# Mutations in a minibinder against the putative metal-dependent hydrolase A7975_01585

Target sequence, from Bacillales and possibly a single domain: MELWSYPIGKFIREEHATEEQRRSWIQEIARFPARLRLTVQNLNEEQLLTPYRPGGWNVKQVVHHLADNDMNAFIRFKRALTEEAPLAGTYNEKLWAELNDYHETPIDTSLILIDSLHQRFVILLRQLTPDQFQRNFVSPTHGKMNLAAATQIYAWHGRHHAAQIDSLMERMGWDNGYHAFKNG

Starting binder, 69 residues: MITKEERKEYLEYYKMAVEYNKMILKLATNEKGKKKAKKDLKLFKEFVKELKNGEDKKEYLEYYIAMQQ

Predicted complex (target, then binder):
């Protein structure tokens, strides 16, 4: 059976993240925007409109989803740092991906947005103290979650979606010269 | 025994899988990808036909789960 939806496997939470593990996840978040751009920058419009699986999102939708996820995650972190265990908002990502801005916006717009958001996010993350990483928000899907765990899942989420694109490109024979997400 | 709702879901999915493999044949640049797509296209066309005829096979669930994962 092919693993098109989860090419790097499902998320596995680290129960006792070390400071070194957190630094590694932050570095992964820092590197992600450039790696994503290298993955998709040479795809033409037909390729961008290709779903990564039957009934799945096309590459363009995945890129725009990553930008939307970044915006929601950044806000969630700031609220957790300034409020006590706030209830995190959710959004219907499937319905968001059907809105016209996903179709009509060039992917470069979201690549720039991802880069800008990640720059601010990394600045924030690198200055967090151990006590701040223990602060929480309440997720409707995951329950109470501290910011160390959230950092891990956020880093994984980028890898997860980029690997869906890499896996598609491999299956199609589309060579961009860069496959870091599939291998890692 | 698949339910009426499950049969509708599988039928919709495998029709999409047929169109997806046609797209792979159009857009893939490697022979390995094209060969797999030809094989899968034949299989999923048969699944659509079987589902319309009332067949109930474990493979419908197995492939459906694999593709959703």
């Amino acid at each position: 059976m092919e693993l098109w939806s989860y090419p790097i496997g499902k998320f596995i939470r680290e129960e006792h993240a070390t400071e070194e593990q957190r630094r590694s996840w932050i570095q992964e978040i820092a590197r992600f925007p450039a790696r994503l751009r290298l993955t998709v920058q040479n795809l033409n419009e037909e390729q961008l409109l290709t779903p990564y699986r039957p009934g799945g999102w096309n590459v363009k939708q995945v890129v725009h989803h990553l930008a939307d996820n970044d915006m929601n995650a950044f806000i969630r972190f700031k609220r957790a740092l300034t409020e006590e265990a706030p209830l995190a908002g959710t959004y219907n990502e499937k319905l968001w991906a059907e809105l016209n801005d996903y179709h009509e916006t060039p992917i470069d717009t979201s690549l720039i947005l991802i880069d800008s958001l990640h720059q601010r996010f990394v600045i924030l993350l690198r200055q967090l103290t151990p006590d701040q990483f223990q602060r929480n928000f309440v997720s409707p899907t995951h329950g109470k979650m501290n910011l160390a765990a959230a950092t891990q899942i956020y880093a994984w989420h980028g890898r997860h979606h980029a690997a869906q694109i890499d896996s598609l490109m491999e299956r199609m024979g589309w060579d961009n010269g860069y496959h870091a997400f599939k291998n890692g | 025994m698949i339910t009426k709702e499950e049969r509708k879901e599988y039928l919709e999915y495998y029709k999409m899988a047929v169109e997806y493999n046609k797209m792979i044949l159009k857009l893939a640049t490697n022979e390995k990808g094209k060969k797999k797509a030809k094989k899968d296209l034949k299989l999923f066309k048969e699944f659509v036909k079987e589902l319309k005829n009332g067949e109930d096979k474990k493979e419908y669930l197995e492939y459906y789960i694999a593709m959703q994962q």

The site comprised the target's N-terminal loop (Met1 to Tyr6), Glu46 and Gln47 with the loop from Thr50 to Gly55, and a helix end and loop between Leu168 and Trp174. All structures and binding changes were computed, and none was confirmed by measurement.

Each variant was compared with the parent sequence, the best design at that point. Mutated positions and numbered helices belong to the binder.

## Glycine 33 to tyrosine, glutamine 69 to leucine

Gly33, in helix 2, grazed target Arg171, and the terminal Gln69 hydrogen-bonded through its backbone to target Ser5 and Tyr6. In the computational screen, the pair was predicted to leave binding about unchanged and was not kept. Tyr33 packed against target Glu170 and Arg171 while Leu69 lost the hydrogen bonds, changes that may have offset each other.

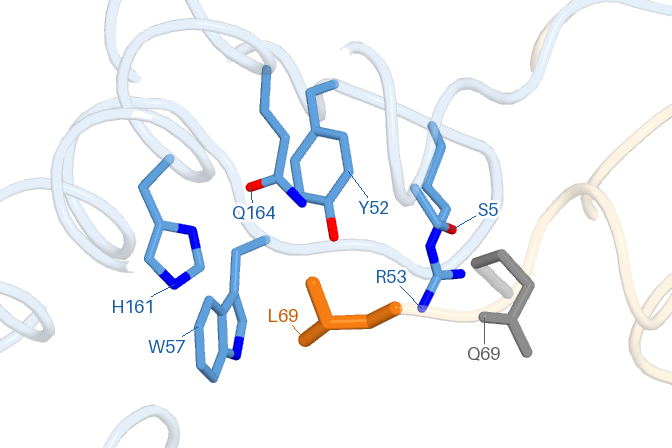
Glutamine 69 to leucine near target Ser5 and Arg53, with the old side chain gray, the new orange and target residues blue. In every panel, a dashed line is a polar contact in that particular model; the description keeps to bonds found in a majority of the models.

## Tyrosine 13 to phenylalanine, alanine 66 to methionine

Tyr13 (helix 1) rested on target Pro54, and Ala66 (helix 3) on target Met1. With both mutations in place, predicted binding stayed level, and the parent was retained. Phe13 still met the proline, suggesting a dispensable hydroxyl. Met66 added packing and a backbone hydrogen bond with target Trp4, without evident benefit.

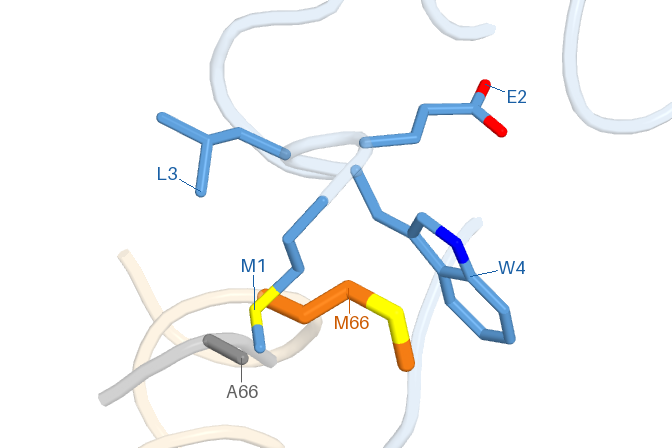
Alanine 66 to methionine beside target Met1 and Trp4.

## Tyrosine 20 to glutamate, leucine 27 to valine, lysine 36 to tyrosine, methionine 67 to lysine

In helix 1, Tyr20 packed against target Trp4, Pro51, Arg53 and Pro54 and hydrogen-bonded to that proline-containing loop's backbone, while Leu27 touched target Glu46 and Trp174. Lys36 brushed target Glu2, and Met67 lay on target Trp4. These mutations likely made a far looser binder and were discarded. No reliable pose emerged. Replacing a well-packed ring with a charge was a plausible but unisolated cause.

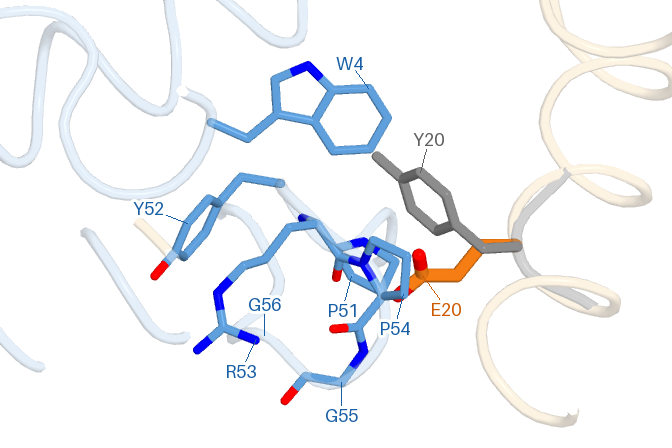
Tyrosine 20 to glutamate, overlaid on the earlier pose near target Trp4 and Pro54.

## Tyrosine 20 to isoleucine, glutamine 69 to tyrosine

Tyr20 lay between target Trp4 and the Pro51 loop, and Gln69 bonded to target Ser5 and Tyr6. The variant fell far below the parent in predicted binding and was dropped. Its placement was uncertain. Because position 69 had tolerated leucine, the likelier cause was Ile20, hydrophobic but without a ring's reach or a side-chain hydrogen-bond donor.

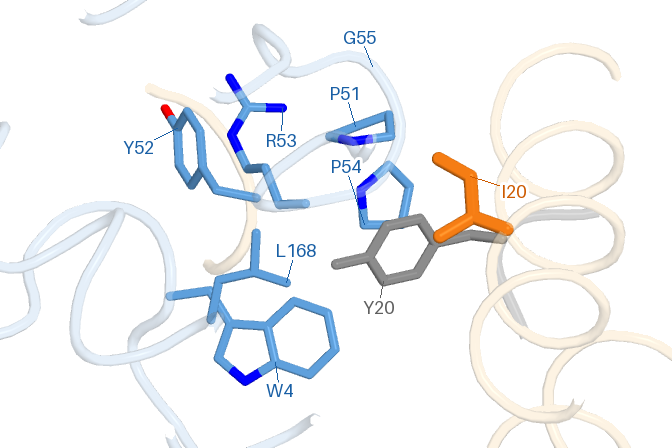
Tyrosine 20 to isoleucine near target Trp4, Pro51 and Pro54.

## Tyrosine 20 to tryptophan, leucine 27 to arginine

Tyr20 again contacted target Trp4 and the Pro51 loop, and Leu27 lay against target Glu46. The pair was predicted to strengthen binding greatly and became the parent sequence. Trp20 kept a hydrogen bond to the target Pro51 backbone and extended its packing to target Tyr52 and Arg171. Arg27 packed on target Glu46 and Met172 and hydrogen-bonded to target Thr50. Both larger side chains appeared to bridge separate target segments, although their contributions were not separated.

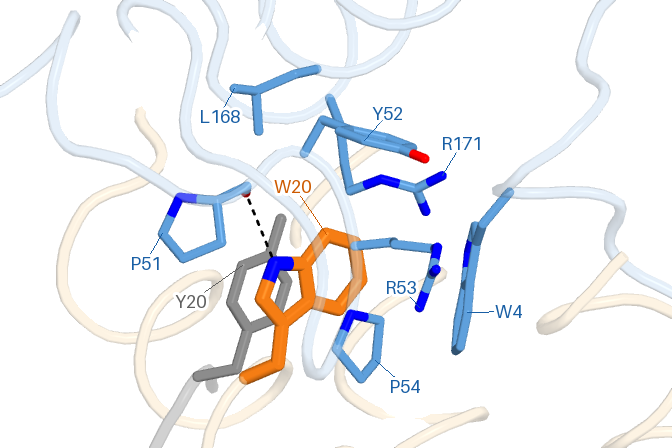
Tyrosine 20 to tryptophan among target Trp4, Tyr52, Pro54 and Arg171.

## Arginine 27 to asparagine, asparagine 30 to serine, glycine 33 to isoleucine, aspartate 40 to glutamate

Arg27 contacted target Glu46, Thr50 and Met172, and the loop residue Asn30 bonded to the target Glu170 backbone. Gly33 and Asp40, in helix 2, made only glancing contacts. With these mutations, predicted binding fell sharply, so the parent stood. No dependable pose was obtained. Asparagine may have been too short to replace arginine, or Ile33 may have crowded the interface.

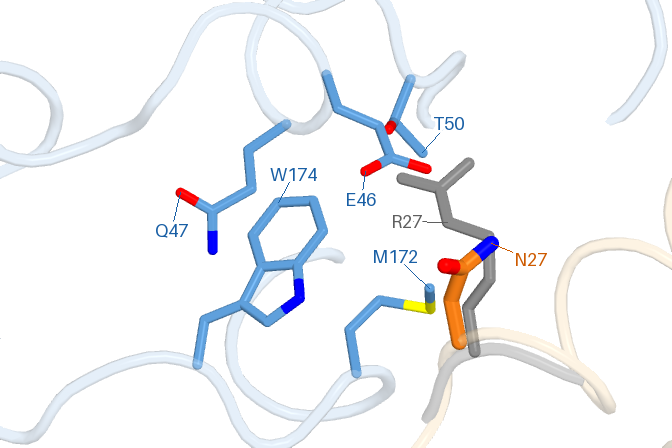
Arginine 27 to asparagine near target Glu46, Thr50 and Met172.

## Methionine 67 to glutamine

Met67, in helix 3, packed on target Trp4 and bonded through its backbone to target Ser5 and Arg53. Glutamine likely made a tighter binder and was carried forward. Gln67 packed on target Leu3 and Trp4 and hydrogen-bonded to the backbone of target Glu2, Trp4 and Ser5 and to the Ser5 side chain. Similar in length to methionine, glutamine offers an amide that both donates and accepts hydrogen bonds, which probably suited this exposed backbone.

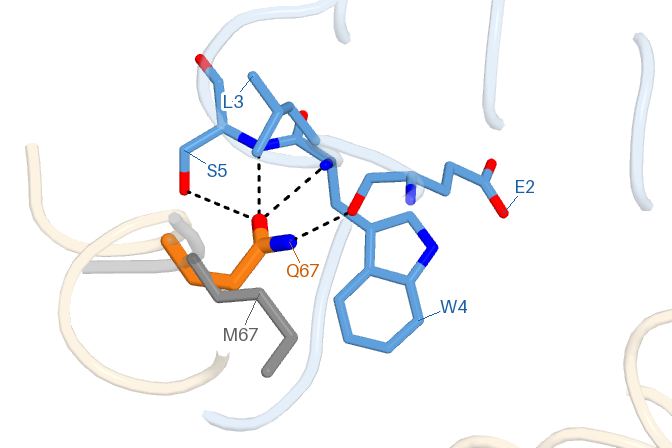
Methionine 67 to glutamine alongside target Glu2 to Ser5.

## Asparagine 30 to tyrosine

Asn30 hydrogen-bonded to the target Glu170 backbone. The binder bearing tyrosine underperformed the parent in the predictions and was rejected. Tyr30 packed on target Glu170 and Gly173, but that bond disappeared, as did one from binder Thr29 to the target Met172 backbone. The bulky ring may have disturbed the loop's fit.

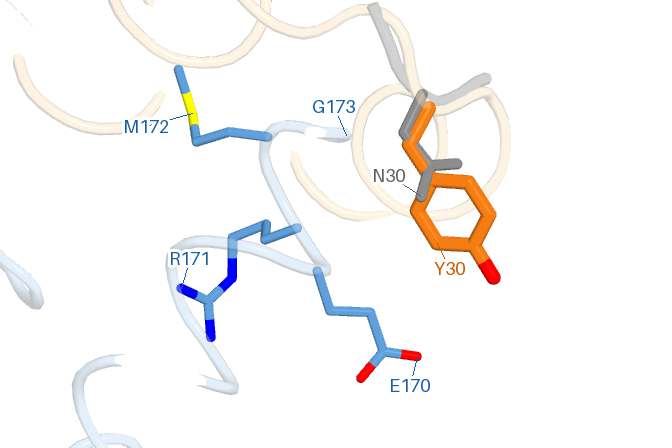
Asparagine 30 to tyrosine near target Glu170 and Gly173.

## Tyrosine 13 to methionine, alanine 17 to tryptophan, alanine 66 to leucine, glutamine 68 to tryptophan

Tyr13 and Ala17 both packed on target Pro54, Ala66 met target Met1, and Gln68 skimmed target Tyr6. The set was predicted to weaken binding greatly and was not adopted. Met13 lost steady contact, Leu66 stayed on target Met1, and Trp68 made little contact. Trp17 reached target Trp4, while binder Trp20 lost target Arg171 and binder Phe44 lost target Trp4, suggesting that the added ring displaced its neighbours.

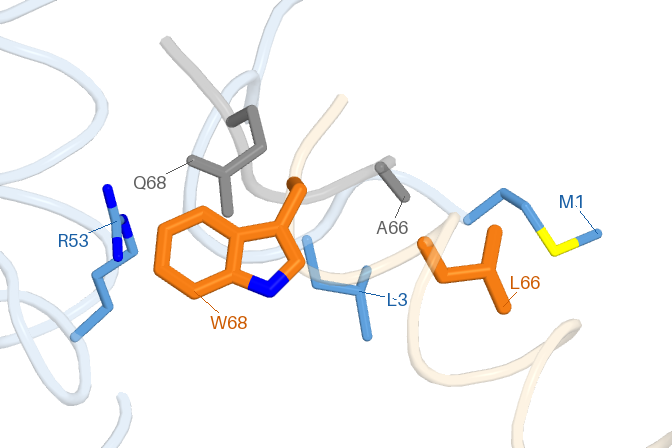
Alanine 66 to leucine and glutamine 68 to tryptophan near target Met1, Leu3 and Arg53.

## Alanine 28 to phenylalanine, threonine 29 to alanine, asparagine 30 to threonine, glycine 33 to isoleucine

In the loop after helix 1, Ala28 packed on target Met172, Thr29 bonded to the backbone of target Met172 and Gly173, and Asn30 to that of target Glu170. Gly33 lay near target Arg171. With all four replaced, predicted binding dropped steeply, and the parent remained. The complex could not be modelled confidently. Loss of the Thr29 hydroxyl and added bulk nearby were both possible causes.

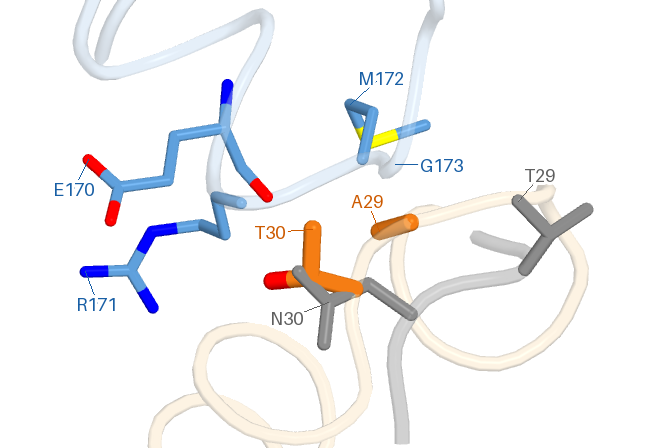
Threonine 29 to alanine and asparagine 30 to threonine, overlaid on the earlier pose near target Glu170 to Gly173.

## Isoleucine 24 to leucine, alanine 28 to methionine, phenylalanine 44 to glutamine, glutamine 69 to lysine

Ile24 packed on target Arg171 and Met172, Ala28 on target Met172, Phe44 (helix 2) on target Trp4, and Gln69 on target Tyr6. The combination likely made a looser binder and was set aside. Leu24 and Met28 maintained packing, but Gln44 and Lys69 largely disengaged, and binder Met23 shifted from target Thr50 and Met172 to Pro51. Losing the aromatic contact at position 44 may have contributed.

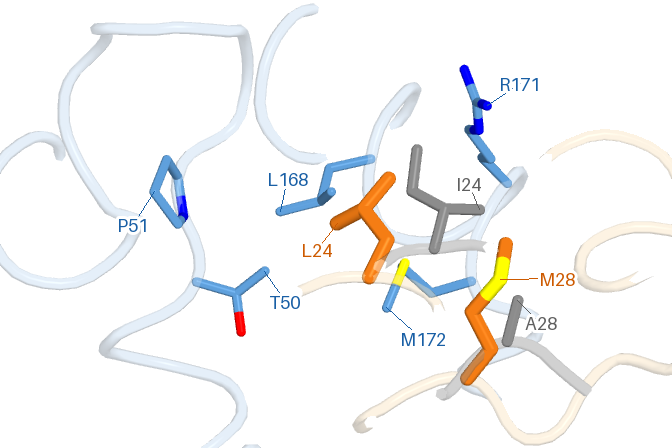
Isoleucine 24 to leucine and alanine 28 to methionine near target Arg171 and Met172.

## Methionine 16 to alanine, tryptophan 20 to tyrosine, methionine 23 to leucine, threonine 29 to methionine

Along helix 1, Met16 covered target Gly55, Trp20 spanned target Trp4 to Arg171, and Met23 met target Thr50 and Met172. Thr29 bonded to the target backbone. This variant greatly underperformed the parent in modelled binding and was discarded. The pose shifted, Ala16 and Leu23 scarcely reached the target, and Tyr20 missed target Arg171. Met29 touched target Trp174 but lacked threonine's side-chain hydrogen bonds. Thinner packing along helix 1 probably contributed.

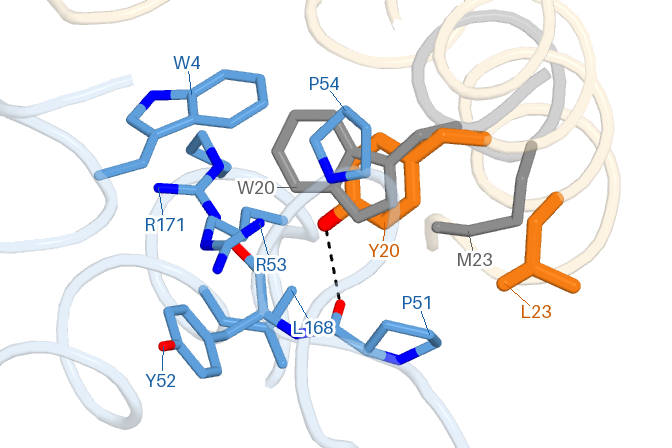
Tryptophan 20 to tyrosine and methionine 23 to leucine near target Trp4, Pro51 and Arg171.

## Asparagine 30 to serine, aspartate 40 to alanine, phenylalanine 44 to tyrosine, isoleucine 65 to glutamate

Asn30 bonded to target Glu170, Asp40 sat close to the like-charged target Glu2, Phe44 packed on target Trp4, and Ile65 (helix 3) had no stable contact. The set was predicted to strengthen binding and became the parent sequence. Ser30 lost the hydrogen bond, Tyr44 stayed on target Trp4, and Glu65 remained unengaged. Ala40 removed a likely charge repulsion, a plausible explanation that no variant isolated.

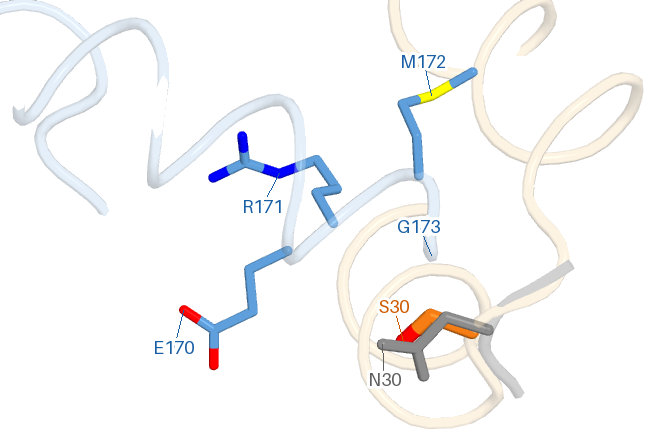
Asparagine 30 to serine beside target Glu170 to Gly173.

## Serine 30 to asparagine, glutamine 68 to asparagine

Ser30 lightly touched target Glu170 to Gly173, and Gln68 grazed target Tyr6. With both mutations, predicted binding stayed level, and the parent was kept. Asn30 regained its bond to target Glu170, while Asn68 remained peripheral. That bond therefore seemed to matter little, and either small polar residue appeared acceptable at position 30.

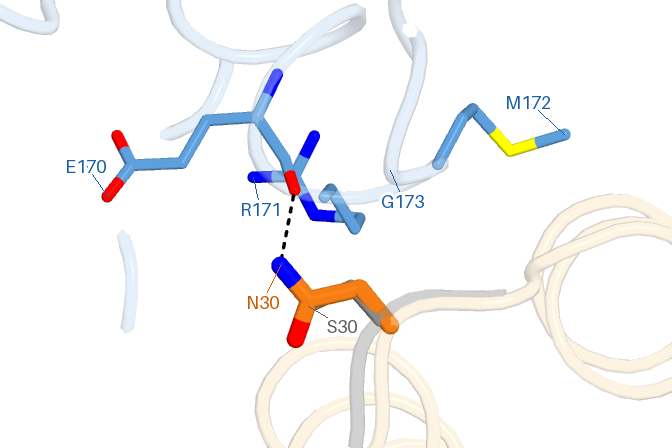
Serine 30 to asparagine near target Glu170 and Gly173.

## Glutamine 67 to arginine

Gln67 hydrogen-bonded to target Glu2, Trp4 and Ser5 and packed on target Leu3. Arginine likely made a looser binder and was not retained. Arg67 only brushed target Ser5 and Arg53. Its longer side chain, which donates but does not accept hydrogen bonds, apparently could not reproduce the amide's fit.

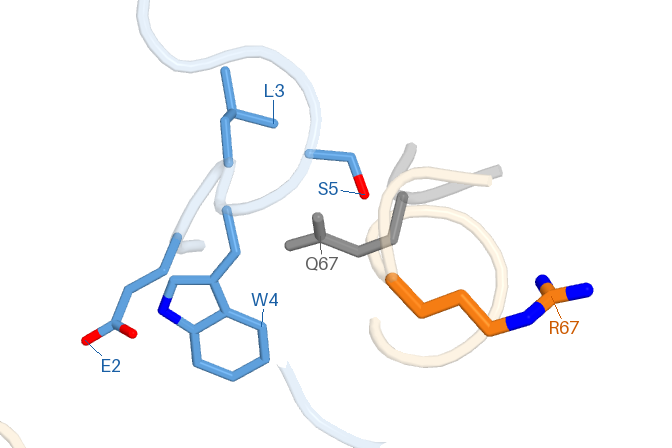
Glutamine 67 to arginine alongside target Glu2 to Ser5.

## Alanine 17 to glutamate

Ala17 packed on target Pro54. The binder bearing glutamate fell far short of the parent in predicted binding and was rejected. Glu17 still touched the proline, but binder Met23 and Arg27 lost their packing on target Met172, and binder Ile24 lost target Arg171. A larger, charged side chain against this nonpolar surface probably unsettled helix 1.

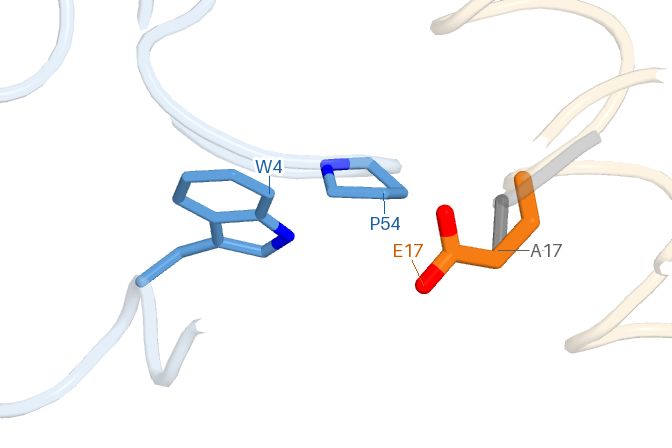
Alanine 17 to glutamate near target Trp4 and Pro54.

## Arginine 27 to serine, alanine 28 to glycine

Arg27 contacted target Glu46, Thr50 and Met172, and Ala28 also packed on target Met172. The pair was predicted to weaken binding and was dropped. Both new residues barely reached the methionine, and binder Ile24 lost target Arg171. The shorter residues presumably left this patch poorly covered.

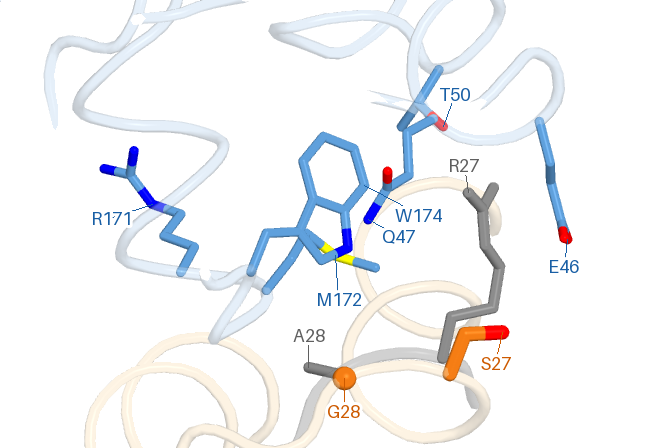
Arginine 27 to serine and alanine 28 to glycine near target Glu46, Thr50 and Met172.

## Final design and preferences of the target

The best design carried Trp20, Arg27, Ser30, Ala40, Tyr44, Glu65 and Gln67. It was predicted to bind far better than the starting binder, with a confidently modelled interface.

Final sequence: MITKEERKEYLEYYKMAVEWNKMILKRATSEKGKKKAKKALKLYKEFVKELKNGEDKKEYLEYYEAQQQ

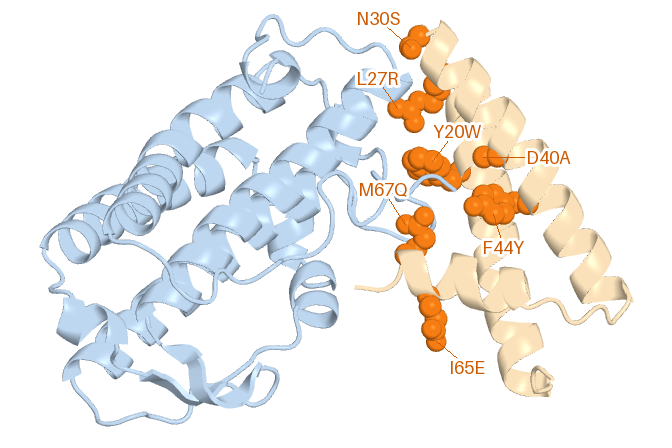
The final complex, with the target pale blue, the binder pale orange and side chains that differ from the start as orange spheres.

The predictions favored a large aromatic at binder position 20, best represented by tryptophan between target Trp4, Pro54 and Arg171, with a small alanine at 17. Around target Met172 they favored packing from Met23, Ile24 and Ala28, a long side chain such as arginine at 27, and backbone hydrogen bonding by Thr29. At the target's N terminus they favored glutamine at 67, an aromatic at 44 and no negative charge at 40. Apart from positions 17 and 67, these preferences rested on combined mutations.

The predictions argued against glutamate at 17, tyrosine at 30 and arginine at 67, each tested alone. Less directly, they disfavored bulk at 17, non-aromatic residues at 20 and short side chains at 27.